# A nanobody against a molybdopterin synthase sulfur carrier subunit

The site posed a problem of mixed chemistry. Aromatic and aliphatic side chains on the target's strands lay between a loop bearing amides and a carboxylate and a tail ending in two glycines. A binder had to cover the nonpolar surface while finding hydrogen bond partners for the polar groups around it.

The target was the molybdopterin synthase sulfur carrier subunit from Marinagarivorans: MSSIKLCFFAALSESLGVRDENYPLDSTISLDALKKALTQRGQHWQALADPSILCAINQEMAAGNPDINPNDEVAFFPPVTGG

The starting design was a 126-residue nanobody: DVQLVESGGGLVQAGGSLRLSCAASGFTDNDALDYWGRQAPGKGREWVSGILYDGSFTAYASSVKGRFTISRDNAKNTLYLQMNNLKPEDTALYYCVKLVTVYDPSTGTYHDYDYWGQGTQVTVSS

Computed backbone of the complex, before any changes:
Amino acid sequence: MSSIKLCFFAALSESLGVRDENYPLDSTISLDALKKALTQRGQHWQALADPSILCAINQEMAAGNPDINPNDEVAFFPPVTGG
Amino acid sequence: DVQLVESGGGLVQAGGSLRLSCAASGFTDNDALDYWGRQAPGKGREWVSGILYDGSFTAYASSVKGRFTISRDNAKNTLYLQMNNLKPEDTALYYCVKLVTVYDPSTGTYHDYDYWGQGTQVTVSS
Repeated sequence: MSSIKLCFFAALSESLGVRDENYPLDSTISLDALKKALTQRGQHWQALADPSILCAINQEMAAGNPDINPNDEVAFFPPVTGG
Repeated sequence: DVQLVESGGGLVQAGGSLRLSCAASGFTDNDALDYWGRQAPGKGREWVSGILYDGSFTAYASSVKGRFTISRDNAKNTLYLQMNNLKPEDTALYYCVKLVTVYDPSTGTYHDYDYWGQGTQVTVSS
């Protein structure tokens, strides 16, 4: 069974209670579709719907709505707050 | 008490290299996500590269990946950015940012706070 690795950082990780997890994925999915699936898990996952959340795929900052393939690493972290 | 000081900027010809440093003081938090940002004249701020306190995570903007390398030396509380194959479009004020997660007992929630250096100018001539 193929999967991707999800990583969460900073206050996002603390609020979700998750630092990382393996997420089953056998075929390509868009970043938006992944976010939608995650936000449907429960109320505390709604933070991922915020468009200011930053995302990196395989250590490269994502722009727009790129594809995510099996075995990718997807990291989510909050924006800068301005102090 | 909390301070971030960047250094290493300057004028360099296209194709050249520079190494930026960001010396941090007054921080005791672990698990911080540190990063470099930049701001070119007349443009908004751009996230350049980030690194987790223990070095287990790094990420790069697509515009710099393969040319820039972020690193840190925790014994010196210093963040580095090695910039190779510089281009005129890399001209900007480069600044370091430290993201610190703090528990707020009044709300029972976690908050992120960011601390900013004043920046160091990098100018790349063609």

All structures and outcomes here were computed, and none was measured. Numbering ran sequentially along each chain, not by an antibody scheme. Every replacement was in the binder, and each candidate was built on the running best, initially the starting design.

## CDR2 and the target's strands

Predicted binding strength for the F57L variant was lower than for the running best. In CDR2, binder F57 had rested against target F9, A75 and F77. Leucine kept both phenylalanines but lost A75, and binder T58 lost its backbone hydrogen bond to target Q59. The smaller side chain probably covered this patch less well.

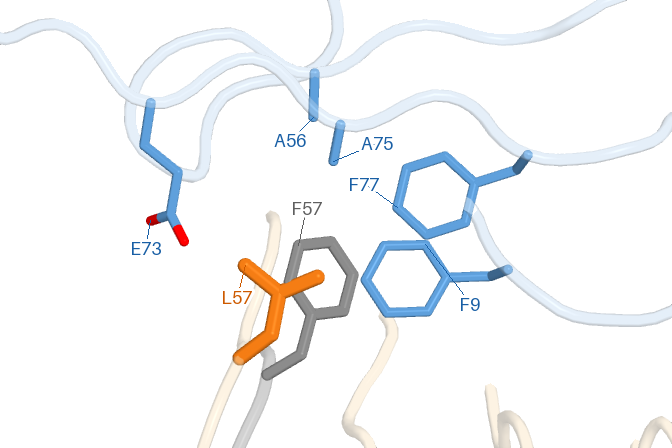
F57L beside target F9, A75 and F77, with the old side chain gray, the new one orange and target residues blue. Throughout, dashed lines are the polar contacts of just the one model drawn; only those that persist from model to model count as bonds in the text.

A59E was predicted to be strongly unfavorable for binding. Binder A59, in CDR2, had sat against target Q59, and the variant could not be placed reliably on the target. Its neighbor, binder Y60, paired backbone to backbone with target Q59 and M61, so a glutamate may have crowded that close approach or been repelled by target E60.

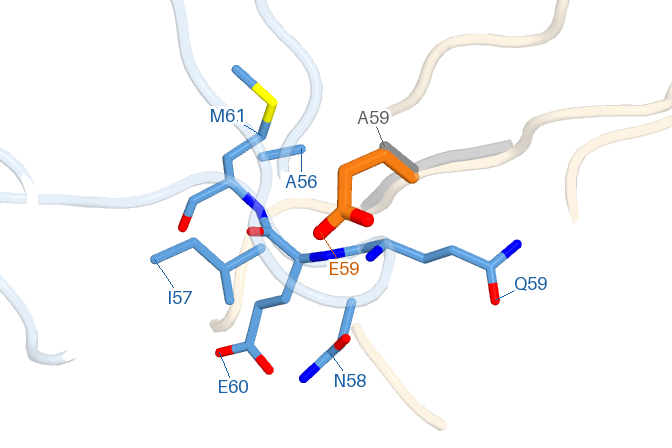
A59E laid onto the earlier design's pose, near target Q59, E60 and M61.

In the presence of F57Y, modelled binding to the target appeared enhanced. Tyrosine kept the contacts with target F9, A75 and F77 and added Q59. Elsewhere, binder A32 met target A10, while binder K65 lost its salt bridge to target E60. A ring with a polar tip plausibly suited this border between nonpolar surface and an amide. This candidate became the running best.

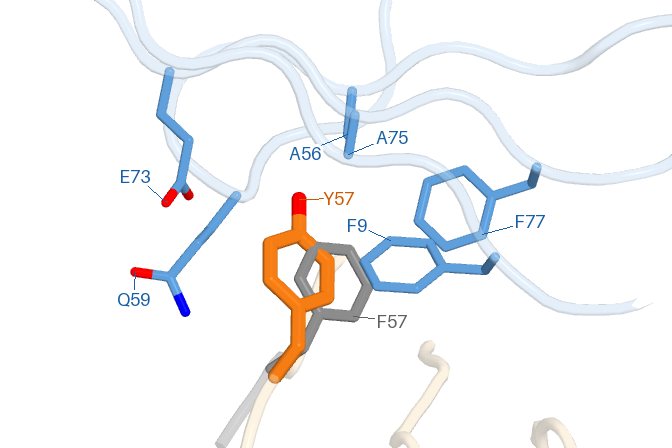
F57Y among target F9, Q59, A75 and F77.

With Y57S and D114S, the binder was predicted to bind the target far less tightly. The pair removed the CDR2 ring that covered the strands and the CDR3 carboxylate that had hydrogen bonded to target T81 and the backbone of G83. No dependable pose emerged, and the effects of the two replacements could not be separated.

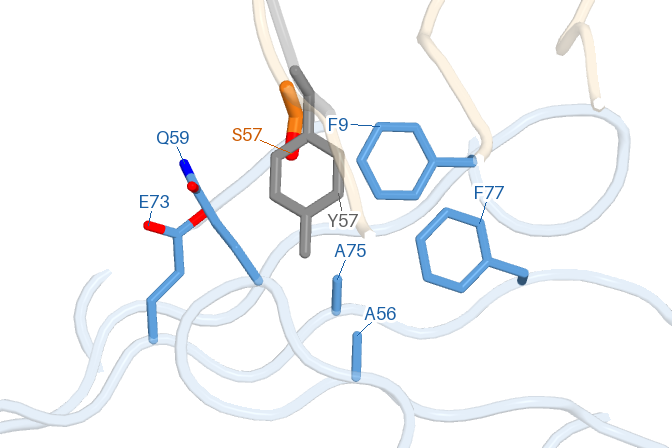
Y57S with target F9, Q59, A75 and F77.

## CDR1, CDR2 and the aromatic patch

After L33M, the binder was expected to hold on to the target more tightly than the running best did. In CDR1, leucine had touched only target F77, whereas methionine reached both F9 and F77. Its longer, flexible chain and polarizable sulfur probably fitted the two rings better. L33M was carried forward with F57Y.

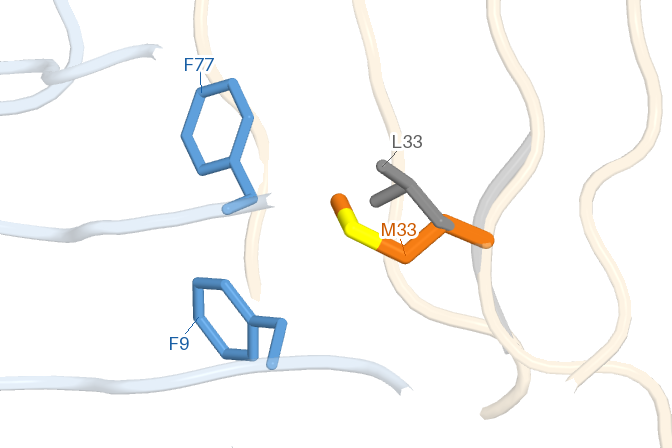
L33M beside target F9 and F77.

Computed binding strength for the L52N variant seemed level with the running best. Leucine and asparagine at this CDR2 position both lay against target F9, suggesting that the contact did not require a wholly nonpolar side chain. The running best stayed as it was.

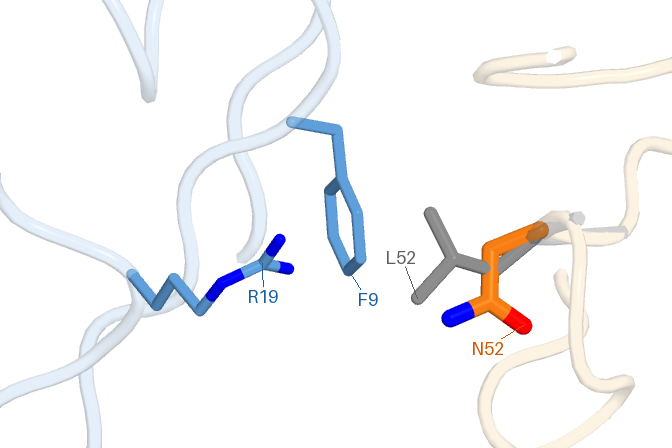
L52N near target F9 and R19.

Together, Y35W and L52N were predicted to be favorable for binding. In CDR1, binder Y35 had touched target V80, but the larger indole instead lay against L54, M61 and F77. Binder W47 shifted from target M61 to L54 and V80, and binder N52 kept target F9. In CDR3, D114 traded contact with target T81 for V80, and binder T101 left target A10.

Because L52N alone had been neutral, the gain probably came from tryptophan covering more nonpolar surface, although cooperation between the two remained possible. Both replacements were carried forward.

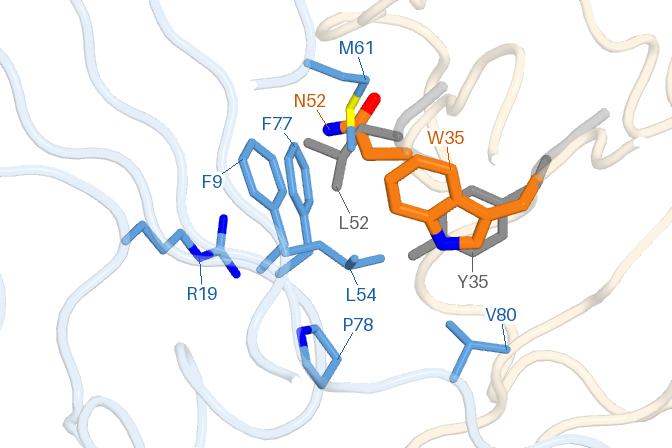
Y35W and L52N with target F9, L54, M61, F77 and V80.

## The target's tail and the binder's loops

In the presence of A32D and D114S, predicted binding appeared essentially unaffected. In CDR1, D32 kept alanine's contact with target A10 and added a hydrogen bond to its backbone. Binder D114 had touched target V80 and G82 and bonded to the G82 backbone, whereas serine bonded to the T81 backbone. Binder W35 also reached target V80. The replacements may have been individually neutral or may have offset each other, and neither was kept.

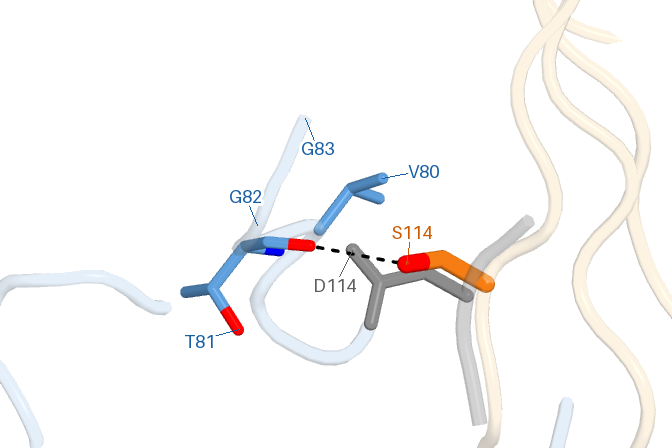
D114S beside target V80, T81, G82 and G83.

With T107H, the modelled binder appeared to bind the target about as tightly. Neither threonine nor histidine at this CDR3 position made lasting contact with the target, so the imidazole presumably had nothing to engage. It was not adopted.

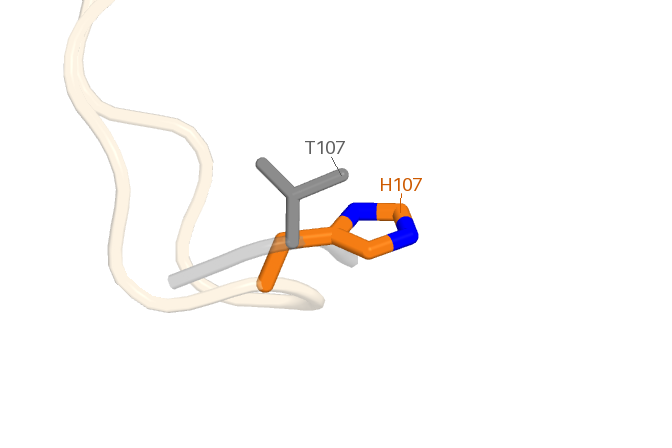
T107H, with no target residue close enough to draw.

After N30G, the binder was predicted to hold on about as tightly as the running best did. This CDR1 position had no steady partner on the target before or after. Binder W35 gained contact with target V80, and binder T101 with target A10, without evident benefit. N30 was retained.

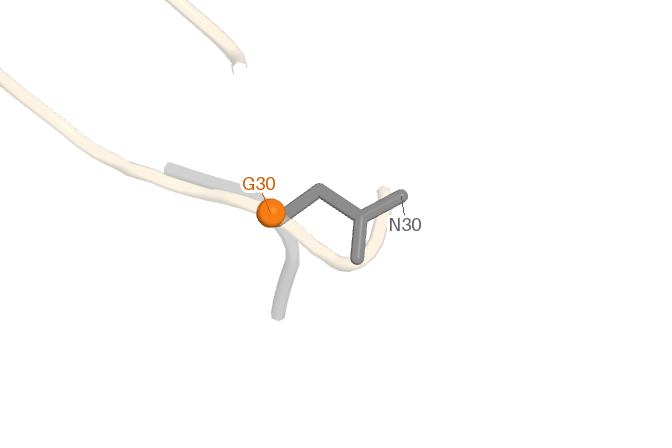
N30G, with no target residue near enough to show.

Predicted binding strength for the variant with Y57I and A59D was far lower than for the running best. Binder Y57 had spanned target F9, Q59, A75 and F77, with binder A59 also against Q59, and the variant had no trustworthy placement. Losing the ring and adding an acid echoed F57L and A59E, so either replacement or both could have been responsible.

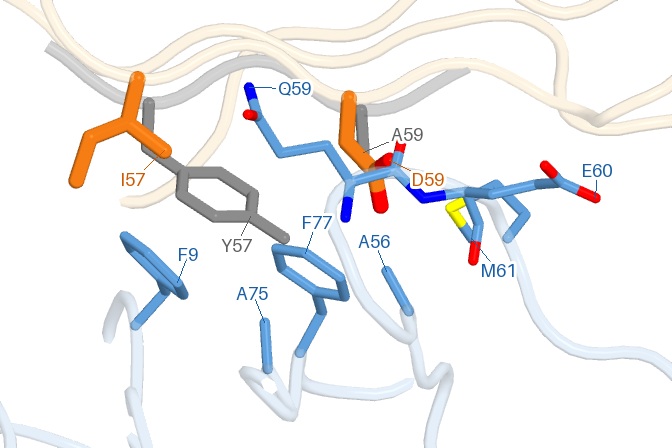
Y57I and A59D laid onto the earlier design's pose, near target F9, Q59, E60 and F77.

D29Y was computed to be neutral for binding. Neither the acid nor the aromatic ring at this CDR1 position engaged the target consistently, which probably explained the tolerance for such different chemistry. Binder T101 picked up target A10, but the candidate was not kept.

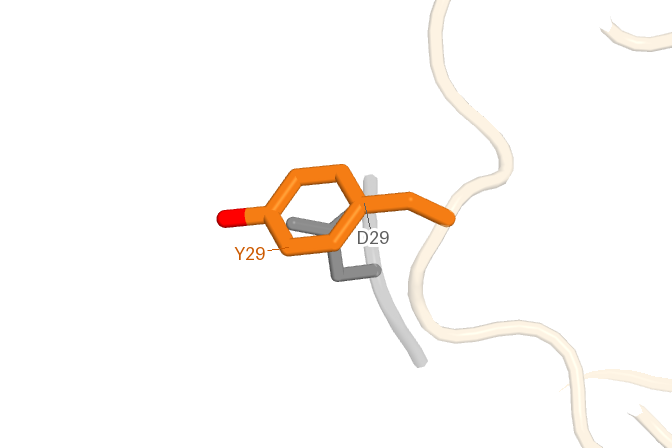
D29Y, with no target residue within drawing range.

In the presence of T58H and D114Q, modelled binding appeared greatly diminished. In CDR2, T58 had hydrogen bonded to target Q59 through both backbone and side chain, while histidine only grazed it. Binder Q114 exchanged aspartate's contacts with target V80 and G82 for hydrogen bonds to P79 and T81.

Binder W35 also left target L54, M61 and F77 for V80, although binder W47 regained target M61 and binder K65 its salt bridge to target E60. The losses at T58 and W35 plausibly outweighed these gains, but neither replacement was tested alone.

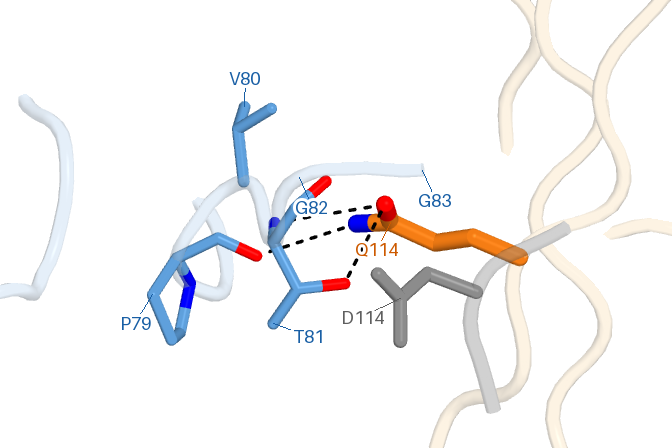
D114Q beside target P79, V80, T81 and G82.

With Y113E, the binder was expected to bind the target roughly as tightly. Although it lay between two interface residues in CDR3, this position made no persistent contact as tyrosine or glutamate. Binder T101 gained contacts with target A10 and E14, and the running best was unchanged.

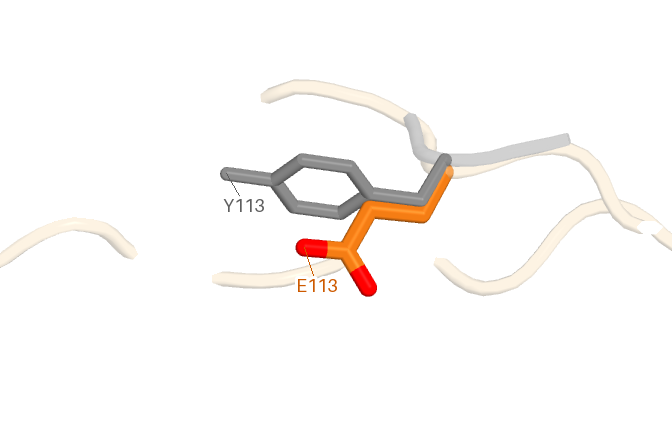
Y113E, with no target residue close enough to appear.

## Around the target's alanines and prolines

After T58V and D112Y, the modelled binder held on far more loosely than the running best did. Valine kept the backbone hydrogen bond to target Q59 but lacked threonine's hydroxyl for the other. In CDR3, D112 had bonded to the backbone of target A11 and touched A11 and P78, whereas tyrosine leaned on P78 and P79.

Binder D31 came close to the like-charged target E14, and binder A32, M33 and K65 lost contact with target A10, F9 and E60, respectively. Losing polar anchors may have shifted the binder, though each replacement's share was unknown.

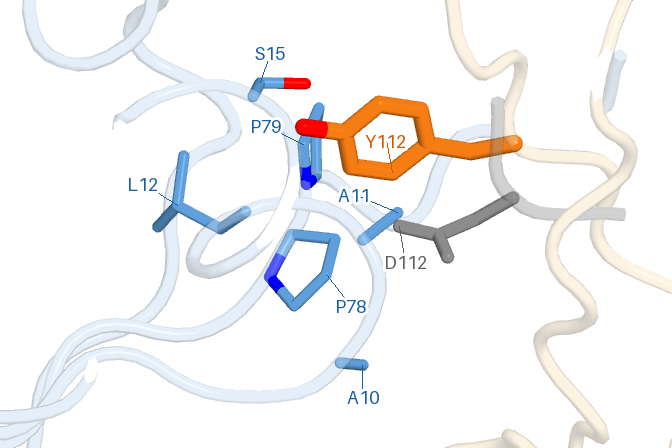
D112Y near target A10, A11, P78 and P79.

L99F was predicted to be unfavorable for binding. In CDR3, leucine had rested on target P78 and V80. Phenylalanine kept both and added P79, while binder D114 gained target T81. These contacts did not explain the decline, and L99 stayed.

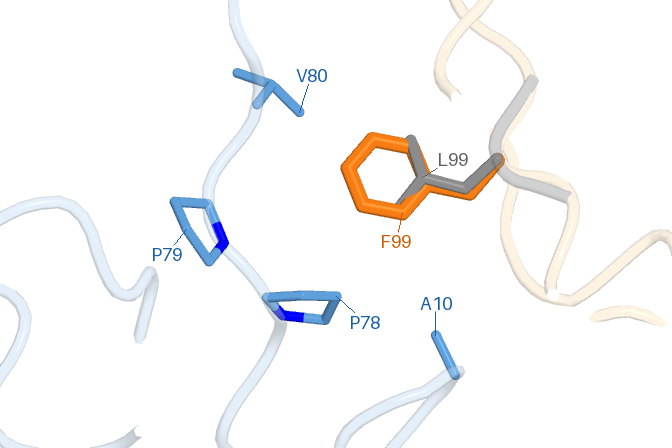
L99F beside target P78, P79 and V80.

In the presence of A32G, computed binding appeared largely unaffected. Removing this CDR1 methyl group ended its contact with target A10. Binder T101 reached A10 instead, and binder Y53 hydrogen bonded to target R19, possibly in compensation. The replacement was not carried forward.

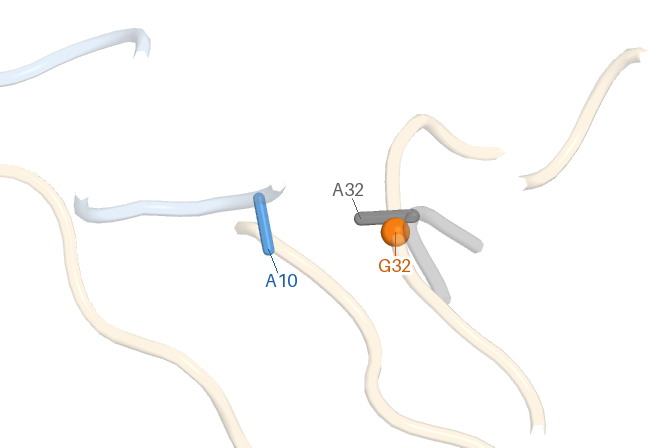
A32G beside target A10.

With M33Y and T101W, the binder was predicted to bind far less tightly. Binder M33 had bridged target F9 and F77, while binder T101, in CDR3, had touched target A11 and bonded to its backbone. The variant yielded no reliable arrangement. Either larger side chain could have crowded a close-fitting spot.

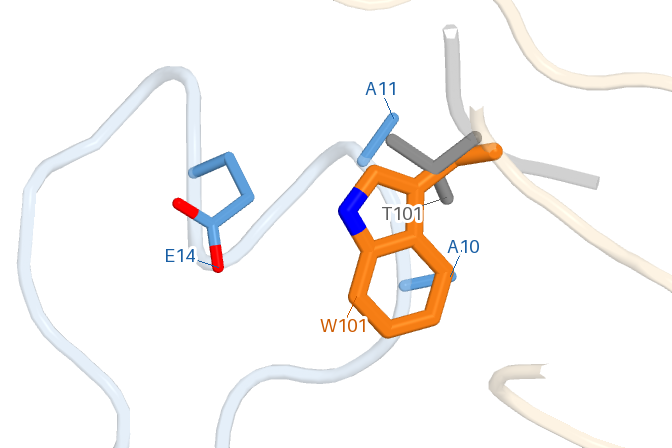
T101W with target A10, A11 and E14.

After M33Y and T101F, the binder was expected to hold on far more loosely than the running best did. Again the complex could not be modelled with confidence. Phenylalanine, like tryptophan, lacked threonine's hydroxyl for the backbone of target A11, but both candidates also replaced the methionine against target F9 and F77, so the loss could not be assigned to either position.

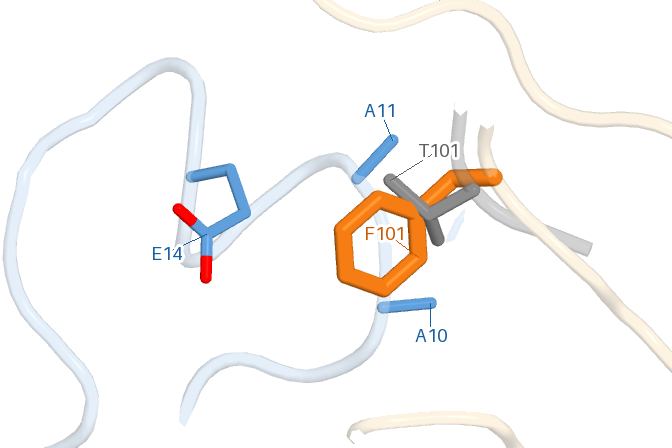
T101F with target A10, A11 and E14.

## The whole interface

The overall best design carried L33M, Y35W, L52N and F57Y. It was predicted to bind far better than the starting design, and its interface was modelled with confidence.

Its sequence was: DVQLVESGGGLVQAGGSLRLSCAASGFTDNDAMDWWGRQAPGKGREWVSGINYDGSYTAYASSVKGRFTISRDNAKNTLYLQMNNLKPEDTALYYCVKLVTVYDPSTGTYHDYDYWGQGTQVTVSS

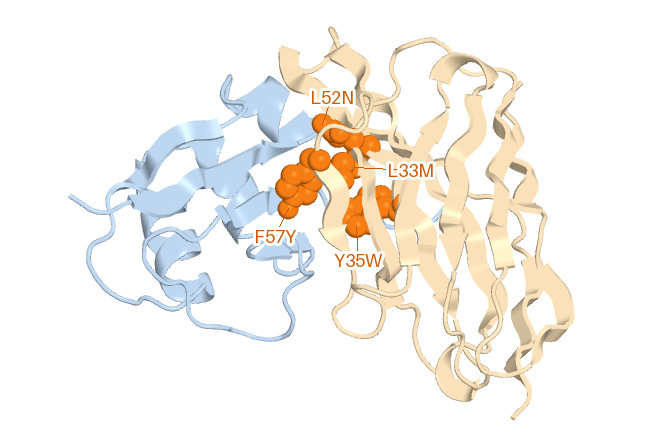
The final complex, with the target pale blue, the binder pale orange and side chains that differ from the start as orange spheres.

The predictions favored broad, well-fitted coverage of the target's nonpolar strand surface. That meant a flexible methionine at binder position 33 across target F9 and F77, and probably a large aromatic at binder position 35 over target L54, M61 and F77. At binder position 57 they favored a ring with a polar tip, with tyrosine ahead of phenylalanine and phenylalanine ahead of leucine.

Around that center, they favored keeping compact hydrogen bonding residues: binder T58 at target Q59, beside the backbone pairing of binder Y60, and binder T101 and D112 at the backbone of target A11. The evidence for those three side chains came only from paired replacements. Binder position 59 fared better as alanine than as an acid, and position 99 better as leucine than as phenylalanine.

Binder positions 29, 30, 32, 52, 107 and 113 tolerated the replacements tried without evident gain, and position 114 accepted serine in one pairing. The changes to avoid, by these predictions, were removing the ring at binder position 57, placing an acid at 59, enlarging 33 and 101 together, and trading away hydrogen bonds to target Q59 and A11 for added bulk.